The target is a bacterial hydrolase: MGTVVLVHGAFVDGSSWRPVYDLLTADGYRIAVVQNPTLSLHDDAAVTRRTIDALEGPLVLAGHSYGGAVITEAGTHDKAAALVYIAAFAPDAGETVKALGGDPDSPDLPIVEGPGGFFFQNRDTFHDAFGADLSAADAAFLADSQVPWGADAMAGAVTEPAWRSKPSWYLIATEDRMITPSDQRAMANRAGATTVEVAASHAVYMTQPRAVAALIRQAVG

The starting minibinder: GRFRFRPVPMTDEAIDELIELLEELLAGADPAEIRRRLAELAAAAEADPDGELVVLVPEIPPDGEVPKDAVEFGLEVARDERRRGR

The predicted pose of the binder on its target:
Amino acid sequence: MGTVVLVHGAFVDGSSWRPVYDLLTADGYRIAVVQNPTLSLHDDAAVTRRTIDALEGPLVLAGHSYGGAVITEAGTHDKAAALVYIAAFAPDAGETVKALGGDPDSPDLPIVEGPGGFFFQNRDTFHDAFGADLSAADAAFLADSQVPWGADAMAGAVTEPAWRSKPSWYLIATEDRMITPSDQRAMANRAGATTVEVAASHAVYMTQPRAVAALIRQAVG
Amino acid sequence: GRFRFRPVPMTDEAIDELIELLEELLAGADPAEIRRRLAELAAAAEADPDGELVVLVPEIPPDGEVPKDAVEFGLEVARDERRRGR
């Protein structure tokens, strides 16, 4: 029995992990789901470390999307034993999600600046870009309930990347339009991660939660 | 091509067949033979309206490279689905 910390990315909150949470708790794992404000990478890493402080290690940290940058920064914590990247950023020292983010030539670039200088997934393209394999109803709810994503979260630089000192696992979503499969493969390879590839959208943790749960179980050991 | 998984709805019987194919692959069966049988199984399962359990079917590349850890992952998922579907 192990303890797993689930870390959401941009535009969503911790509730997006619910299908994976249900599977892992049914299997007897202890789960903590963070609720990060997504204002800056530094703040989100601090929130994640405070969650880790309250838990007994060793811990597995699982990050989706931008949440990969968060676990990369927070995962140097002594209690963090392993990292699981789910269609996620895995930056090196000095890299930012902004610099690593998608092919700028993509016709489907889906992120827009909204009120207050925060970023959102474009509502008109949300279903297709974020989660083409979600139901229309689930995609509409997520599109209408987005958490604003701060500029300092996009532009925050990773300092000491945890994957250089901790073992990692990576699930590549091969239909992902938010972080291309090519970019996911490059980051997984650079991290030396144990890798699986699954035909799913960026929303793989919602649409293929059994694959995500299985990879997390492997990381727990 | 790359070794990857595709989600396919399956009946209990189709999942049992998938499990057997993955076990044969780990036991050293010819990857080209297993690739053909997986394609046949997936096609039959996609045509079967009774398939309710979504499992991960491997797509083995034509060059025949088969990572053992990836097959073990697929087998874990298939067995988990079979158990939960009861």
């Amino acid at each position: 029995m192990g303890t797993v910390v689930l870390v959401h990315g941009a535009f969503v909150d911790g509730s997006s992990w619910r299908p994976v949470y249900d599977l892992l708790t049914a299997d007897g794992y202890r789960i903590a789901v963070v609720q990060n404000p997504t204002l800056s990478l530094h703040d989100d890493a601090a929130v994640t470390r405070r969650t880790i402080d309250a838990l007994e290690g060793p811990l597995v940290l699982a990050g989706h999307s931008y949440g990969g940058a968060v676990i990369t920064e927070a995962g140097t914590h002594d209690k963090a034993a392993a990292l699981v990247y789910i269609a996620a950023f895995a930056p090196d020292a000095g890299e930012t999600v902004k610099a690593l983010g998608g092919d700028p030539d993509s016709p489907d670039l889906p992120i827009v600046e909204g009120p207050g200088g925060f970023f959102f997934q474009n509502r008109d393209t949300f279903h297709d870009a974020f989660g083409a394999d979600l139901s229309a109803a689930d995609a509409a709810f997520l599109a209408d309930s987005q958490v604003p994503w701060g500029a300092d979260a996009m532009a925050g630089a990773v300092t000491e990347p945890a994957w250089r000192s901790k073992p990692s696992w990576y699930l590549i979503a091969t239909e992902d339009r938010m972080i291309t499969p090519s970019d996911q493969r490059a980051m997984a390879n650079r991290a030396g991660a144990t890798t699986v590839e699954v035909a799913a959208s960026h929303a793989v943790y919602m649409t293929q939660p059994r694959a995500v749960a299985a990879l997390i179980r492997q990381a727990v050991g | 091509g790359r070794f990857r998984f595709r989600p396919v709805p399956m009946t209990d019987e189709a999942i049992d067949e998938l499990i057997e194919l993955l076990e044969e692959l780990l036991a050293g069966a010819d990857p080209a033979e297993i690739r053909r049988r997986l394609a046949e199984l997936a096609a039959a399962a996609e045509a079967d309206p009774d398939g309710e359990l979504v499992v991960l079917v491997p797509e083995i590349p034509p060059d025949g490279e088969v990572p053992k850890d990836a097959v073990e992952f697929g087998l874990e998922v298939a067995r988990d689905e079979r158990r939960r579907g009861r």

All structures and outcomes here are computed predictions, untested by experiment.

## Variant 1: L56H, E76A, E81Y

Do L56H, E76A and E81Y together weaken the binder's hold on the target?

Result: Yes, the predicted hold is far weaker than that of the starting design, our baseline. There, binder L56 rests against target A211, while binder E76 and E81 form salt bridges with target R217 and R210. The variant cannot be placed reliably. Losing a nonpolar contact and both acids could explain this, but no single change can be blamed.

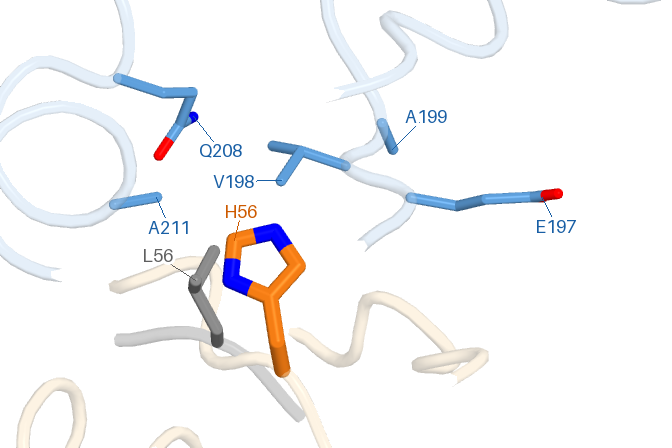
L56H near target V198, Q208 and A211, with the old side chain gray, the new one orange and target residues blue. These views use one predicted model apiece and draw its polar contacts as dashes; the discussion ignores those that don't recur across predictions.

## Variant 2: P7Y

Could P7Y cost the binder some grip?

Result: Yes, the modelled grip loosens greatly. P7, in the binder's first strand, sits against target A199 and Q208. With tyrosine, no convincing binding arrangement emerges, perhaps because its large ring fits poorly where compact proline sat.

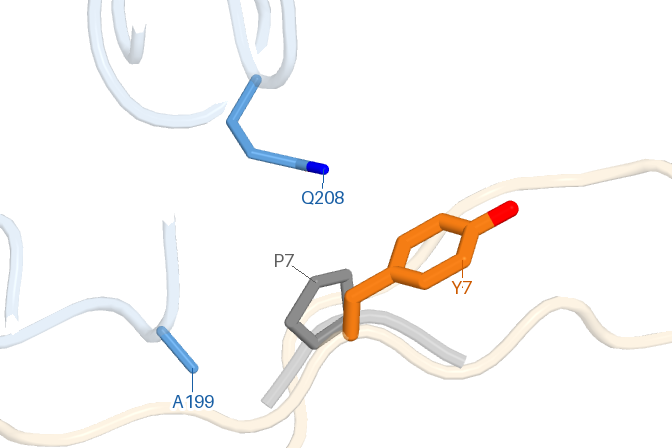
P7Y laid onto the baseline pose, beside target A199 and Q208.

## Variant 3: R84W

Say we put R84W into the binder. Gain, loss, or no real change?

Result: No real change in predicted binding, so the baseline stays. R84, in the binder's third helix, touches target L23 and pairs with D27, but lies near the target's positive R210 and R217. Tryptophan makes no lasting contact. Lost attraction and relieved repulsion may roughly cancel.

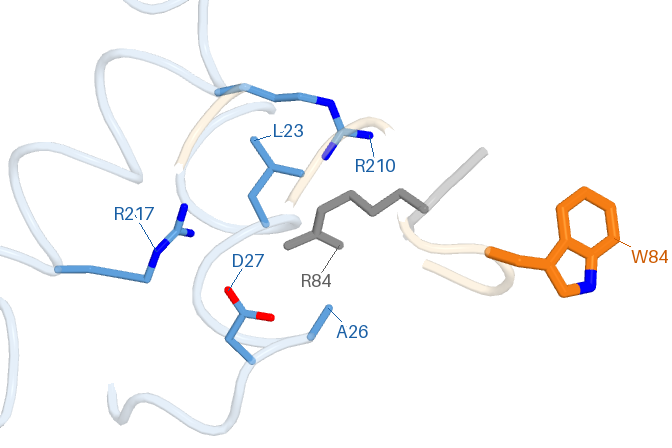
R84W with target L23, D27, R210 and R217.

## Variant 4: M10E

Does M10E reduce how well the binder holds on?

Result: Yes, the computed hold drops sharply. M10, in the binder's first strand, has no steady target partner, yet the glutamate variant has no dependable placement. The contacts do not explain this; a charge here might disturb the binder's own fold.

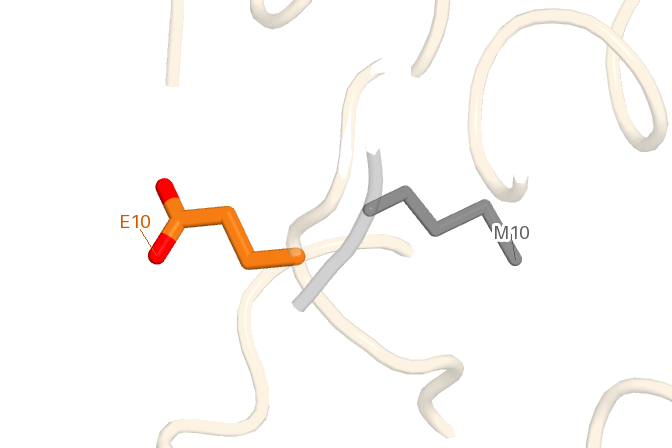
M10E, with no target residue near enough to draw.

## Variant 5: R2I

Could R2I loosen the binder's grip?

Result: Yes, the predicted grip loosens. Binder loop residue R2 lies against target R185, positive beside positive. Isoleucine removes that repulsion and touches target R185 and E197, and binder R83 gains a salt bridge to target D27. However, binder R4 loses its hydrogen bond and packing with target T174, which may outweigh those gains.

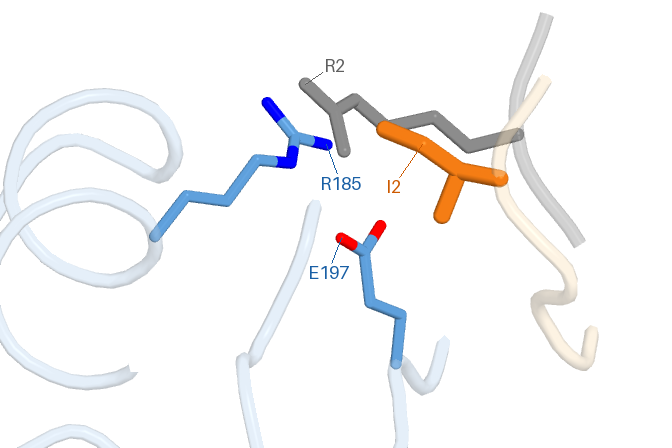
R2I beside target R185 and E197.

## Variant 6: R2D

Suppose we make R2D. Does binding rise, fall or stay level?

Result: Predicted binding falls. An acid might seem a natural partner for target R185, but aspartate gives up arginine's contact there and finds no stable replacement. Binder R4 also stops packing against target T174. Aspartate may be too short, or be repelled by target E197.

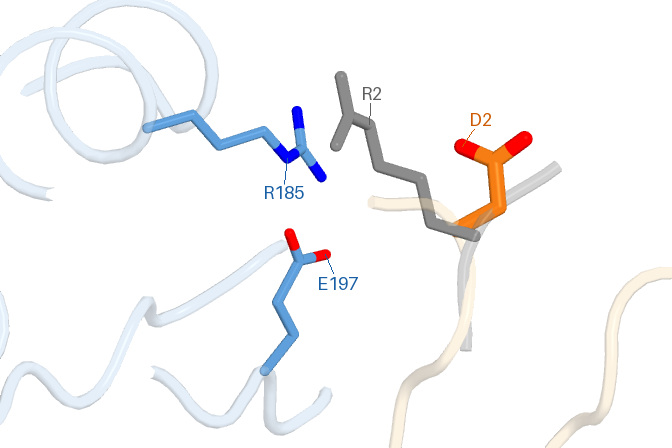
R2D beside target R185 and E197.

## Variant 7: F73Q

Does F73Q weaken the binder's hold?

Result: No, the modelled hold is about the same, and the baseline stays. F73, in the binder's third helix, covers a nonpolar patch of target V196, A211, A214 and L215. Glutamine instead touches target Q218 and hydrogen bonds to its backbone. The binder sits differently, however, so this does not show that the patch accepts a polar side chain.

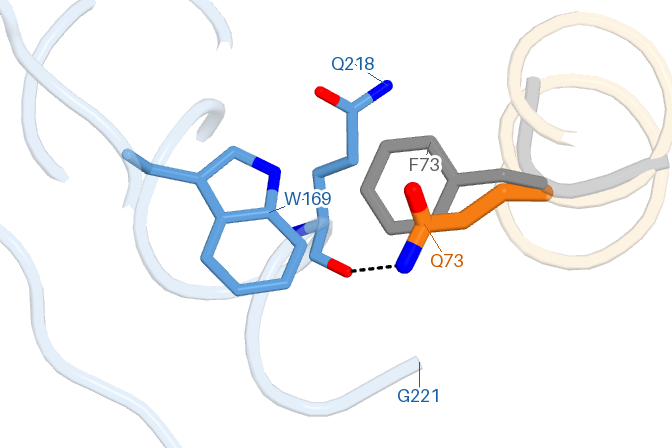
F73Q with the old binder laid onto the new pose, near target W169, Q218 and G221.

## Variant 8: R2F

Might R2F cost some grip?

Result: Yes, the computed grip slackens. Like isoleucine, phenylalanine lies against target R185 and E197 and removes the charge repulsion. The contacts offer no clear cause, though a greasy side chain may be a poor neighbor for these charged residues.

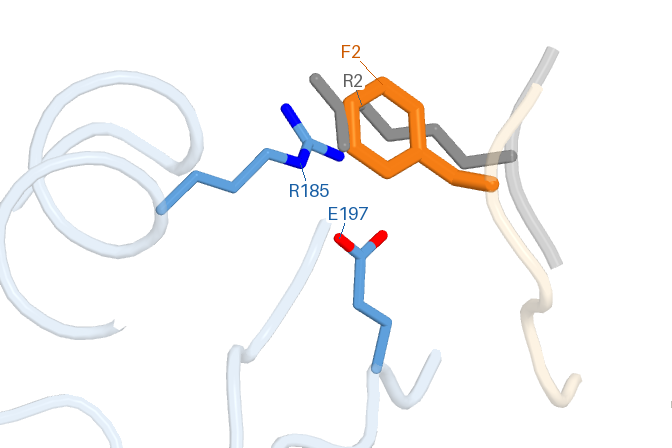
R2F beside target R185 and E197.

## Variant 9: P7E

Say we introduce P7E. Gain, loss, or no real change?

Result: A large predicted loss. Proline's fit against target A199 and Q208 gives way to an uncertain complex. Since glutamate and tyrosine both fare badly, the cause may be the missing proline, whose ring restrains the backbone.

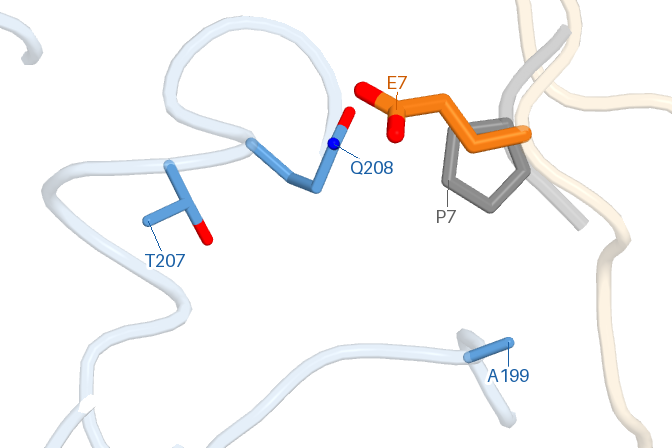
P7E laid onto the baseline pose, near target A199, T207 and Q208.

## Variant 10: P7L

Does P7L reduce the binder's hold?

Result: Yes, the expected hold is much reduced. Leucine is nonpolar like proline, yet it too leaves the binder without a trustworthy position. Greasiness alone seems insufficient beside target A199 and Q208, which points to proline's shape or rigidity.

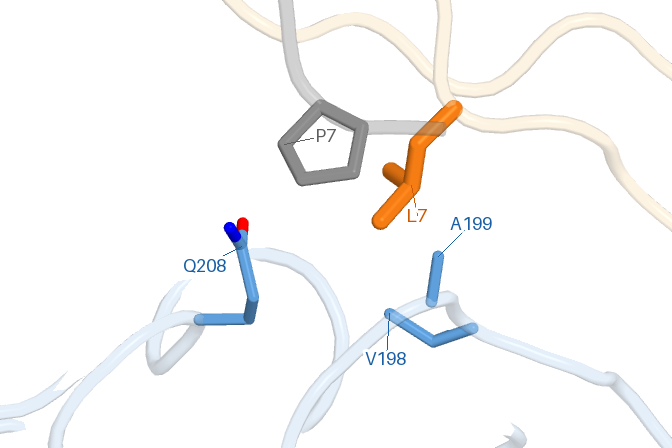
P7L near target V198, A199 and Q208.

## Variant 11: V55A

Could V55A cost the binder some grip?

Result: No, the predicted grip stays much as before, and the baseline stands. Neither valine nor alanine at this site in the binder's second strand steadily engages the target. Binder R2 picks up a contact with target E197, without evident benefit.

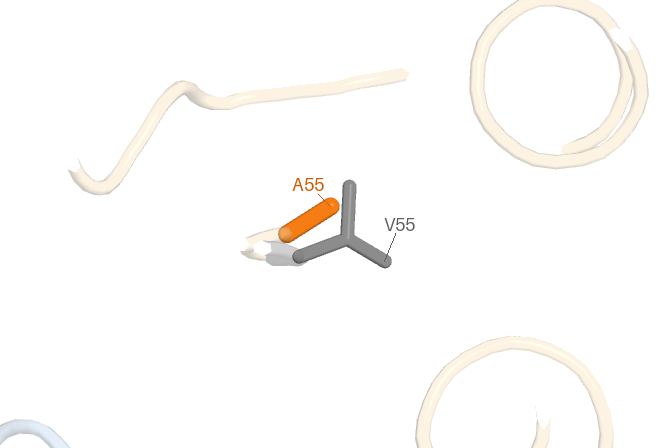
V55A, with no target residue within drawing range.

## Variant 12: D69H

Suppose we build in D69H. Does binding rise, fall or stay level?

Result: Predicted binding rises greatly, and this becomes the baseline. D69, in the binder's third helix, has no regular partner, whereas histidine rests on target T194 and hydrogen bonds to the backbone of T195. Its ring can both pack and donate a hydrogen bond, which probably suits this target strand. Binder F73 also reaches target V198, and binder V77 meets target R210, although binder R4 lets go of target T174.

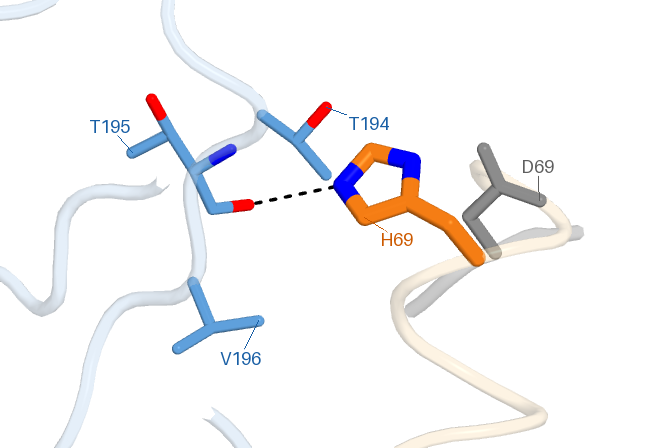
D69H beside target T194, T195 and V196.

## Variant 13: F3W

Does adding F3W weaken the hold?

Result: No, the modelled hold becomes firmer, and F3W joins D69H in the baseline. Binder loop residue F3 only grazes target E197, while W3 forms a backbone-to-backbone hydrogen bond with it. Binder R2 gains contacts with target I172, N189 and T195, though binder F5 and P7 lose packing against target V198 and A199, respectively. Because W3 bonds through its main chain, tryptophan may help indirectly by repositioning the loop.

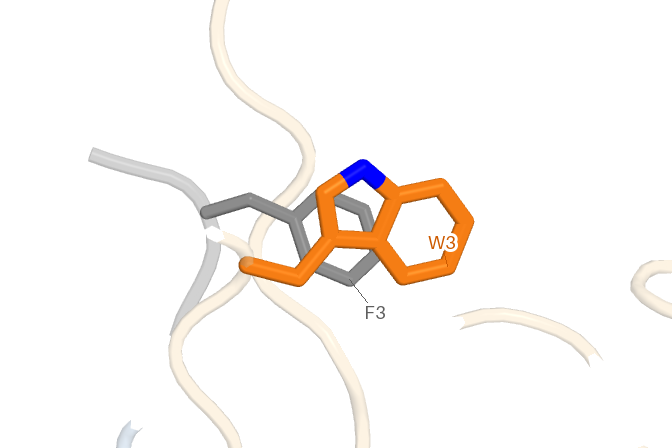
F3W, with no target residue close enough to show.

## Variant 14: R2N, E76D, V77M

Could R2N, E76D and V77M together loosen the grip?

Result: No, the predicted grip tightens, and all three enter the baseline. Binder N2 gives up arginine's contacts with target I172 and N189, but avoids the repulsion from R185 and hydrogen bonds to E197. In the binder's third helix, the shorter D76 keeps the salt bridge to target R217, while the longer M77 touches target A211 as well as R210. A neutral polar group among charges and wider nonpolar packing are both plausible benefits, but their shares cannot be separated.

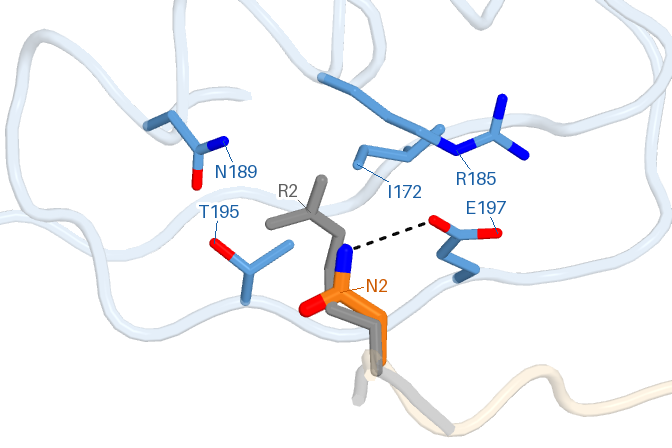
R2N among target I172, R185, N189, T195 and E197.

## Variant 15: R4V, A32E, V66I

Say we combine R4V, A32E and V66I. Gain, loss, or no real change?

Result: A predicted loss, so the baseline stays. R4, in the binder's first strand, hydrogen bonds to target T174 and forms a salt bridge with E175. Valine touches target T174 and E197 through A199 but makes neither bond, and binder N2 loses its contacts too. Binder positions 32, in the second helix, and 66, in a loop, have no consistent target contact before or after. R4V is thus the likeliest cause, though it is not tested alone.

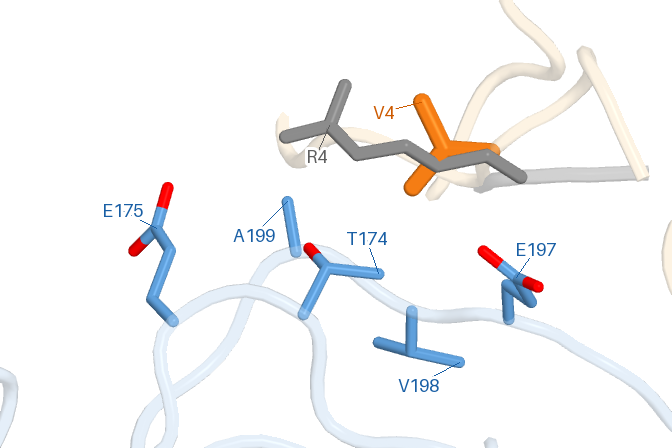
R4V with target T174, E175, E197, V198 and A199.

## Variant 16: L56Q, D76K, R84I

Do L56Q, D76K and R84I reduce the binder's hold?

Result: Yes, the computed hold is reduced, and none is kept. Binder Q56 trades nonpolar packing against target V198 and A211 for a hydrogen bond to Q208. Binder K76 turns the salt bridge with target R217 into a meeting of like charges. Binder I84 loses target L23 and D27 and merely brushes R210, whose salt bridge to binder D80 also disappears. Any of these could contribute.

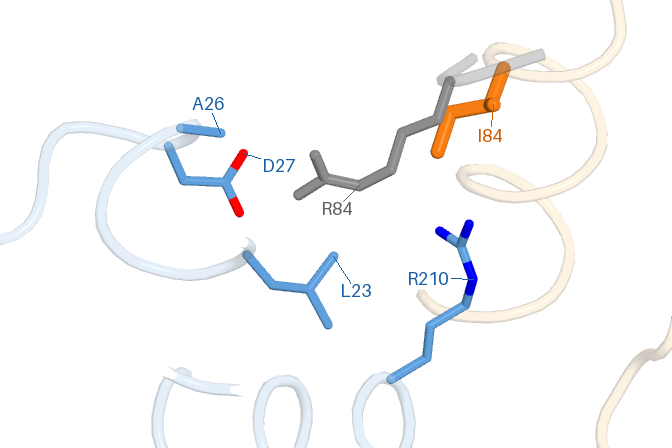
R84I near target L23, A26, D27 and R210.

## What does this target want?

The best design is variant 14, which carries R2N, F3W, D69H, E76D and V77M and is predicted to bind far better than the start.

Its sequence: GNWRFRPVPMTDEAIDELIELLEELLAGADPAEIRRRLAELAAAAEADPDGELVVLVPEIPPDGEVPKHAVEFGLDMARDERRRGR

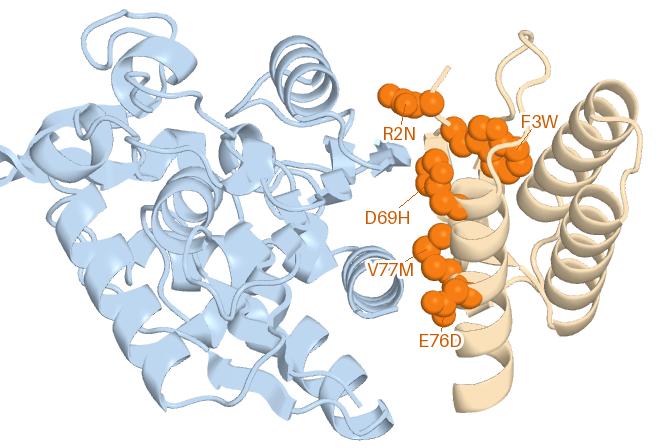
The final complex, with the target pale blue, the binder pale orange and side chains that differ from the start as orange spheres.

The predictions favor a binder whose backbone, at W3 and F5, pairs with target E197 and A199, with binder R4 reaching target T174 and E175. Histidine at binder position 69, against target T194 and T195, brings the largest modelled gain, and tryptophan at position 3 adds to it. Nonpolar binder L56, F73 and M77 cover the patch around target A211, while acids at binder positions 76, 80 and 81 meet target R217 and R210. Support for these last two groups comes mostly from contacts and combined changes.

At binder position 2, neutral, polar asparagine appears to fit, whereas isoleucine, phenylalanine and aspartate all lower predicted binding. The predictions also favor keeping binder P7 and M10, although neither steadily touches the target in the final complex, and avoiding combinations that strip salt bridges or place a positive charge against target R217.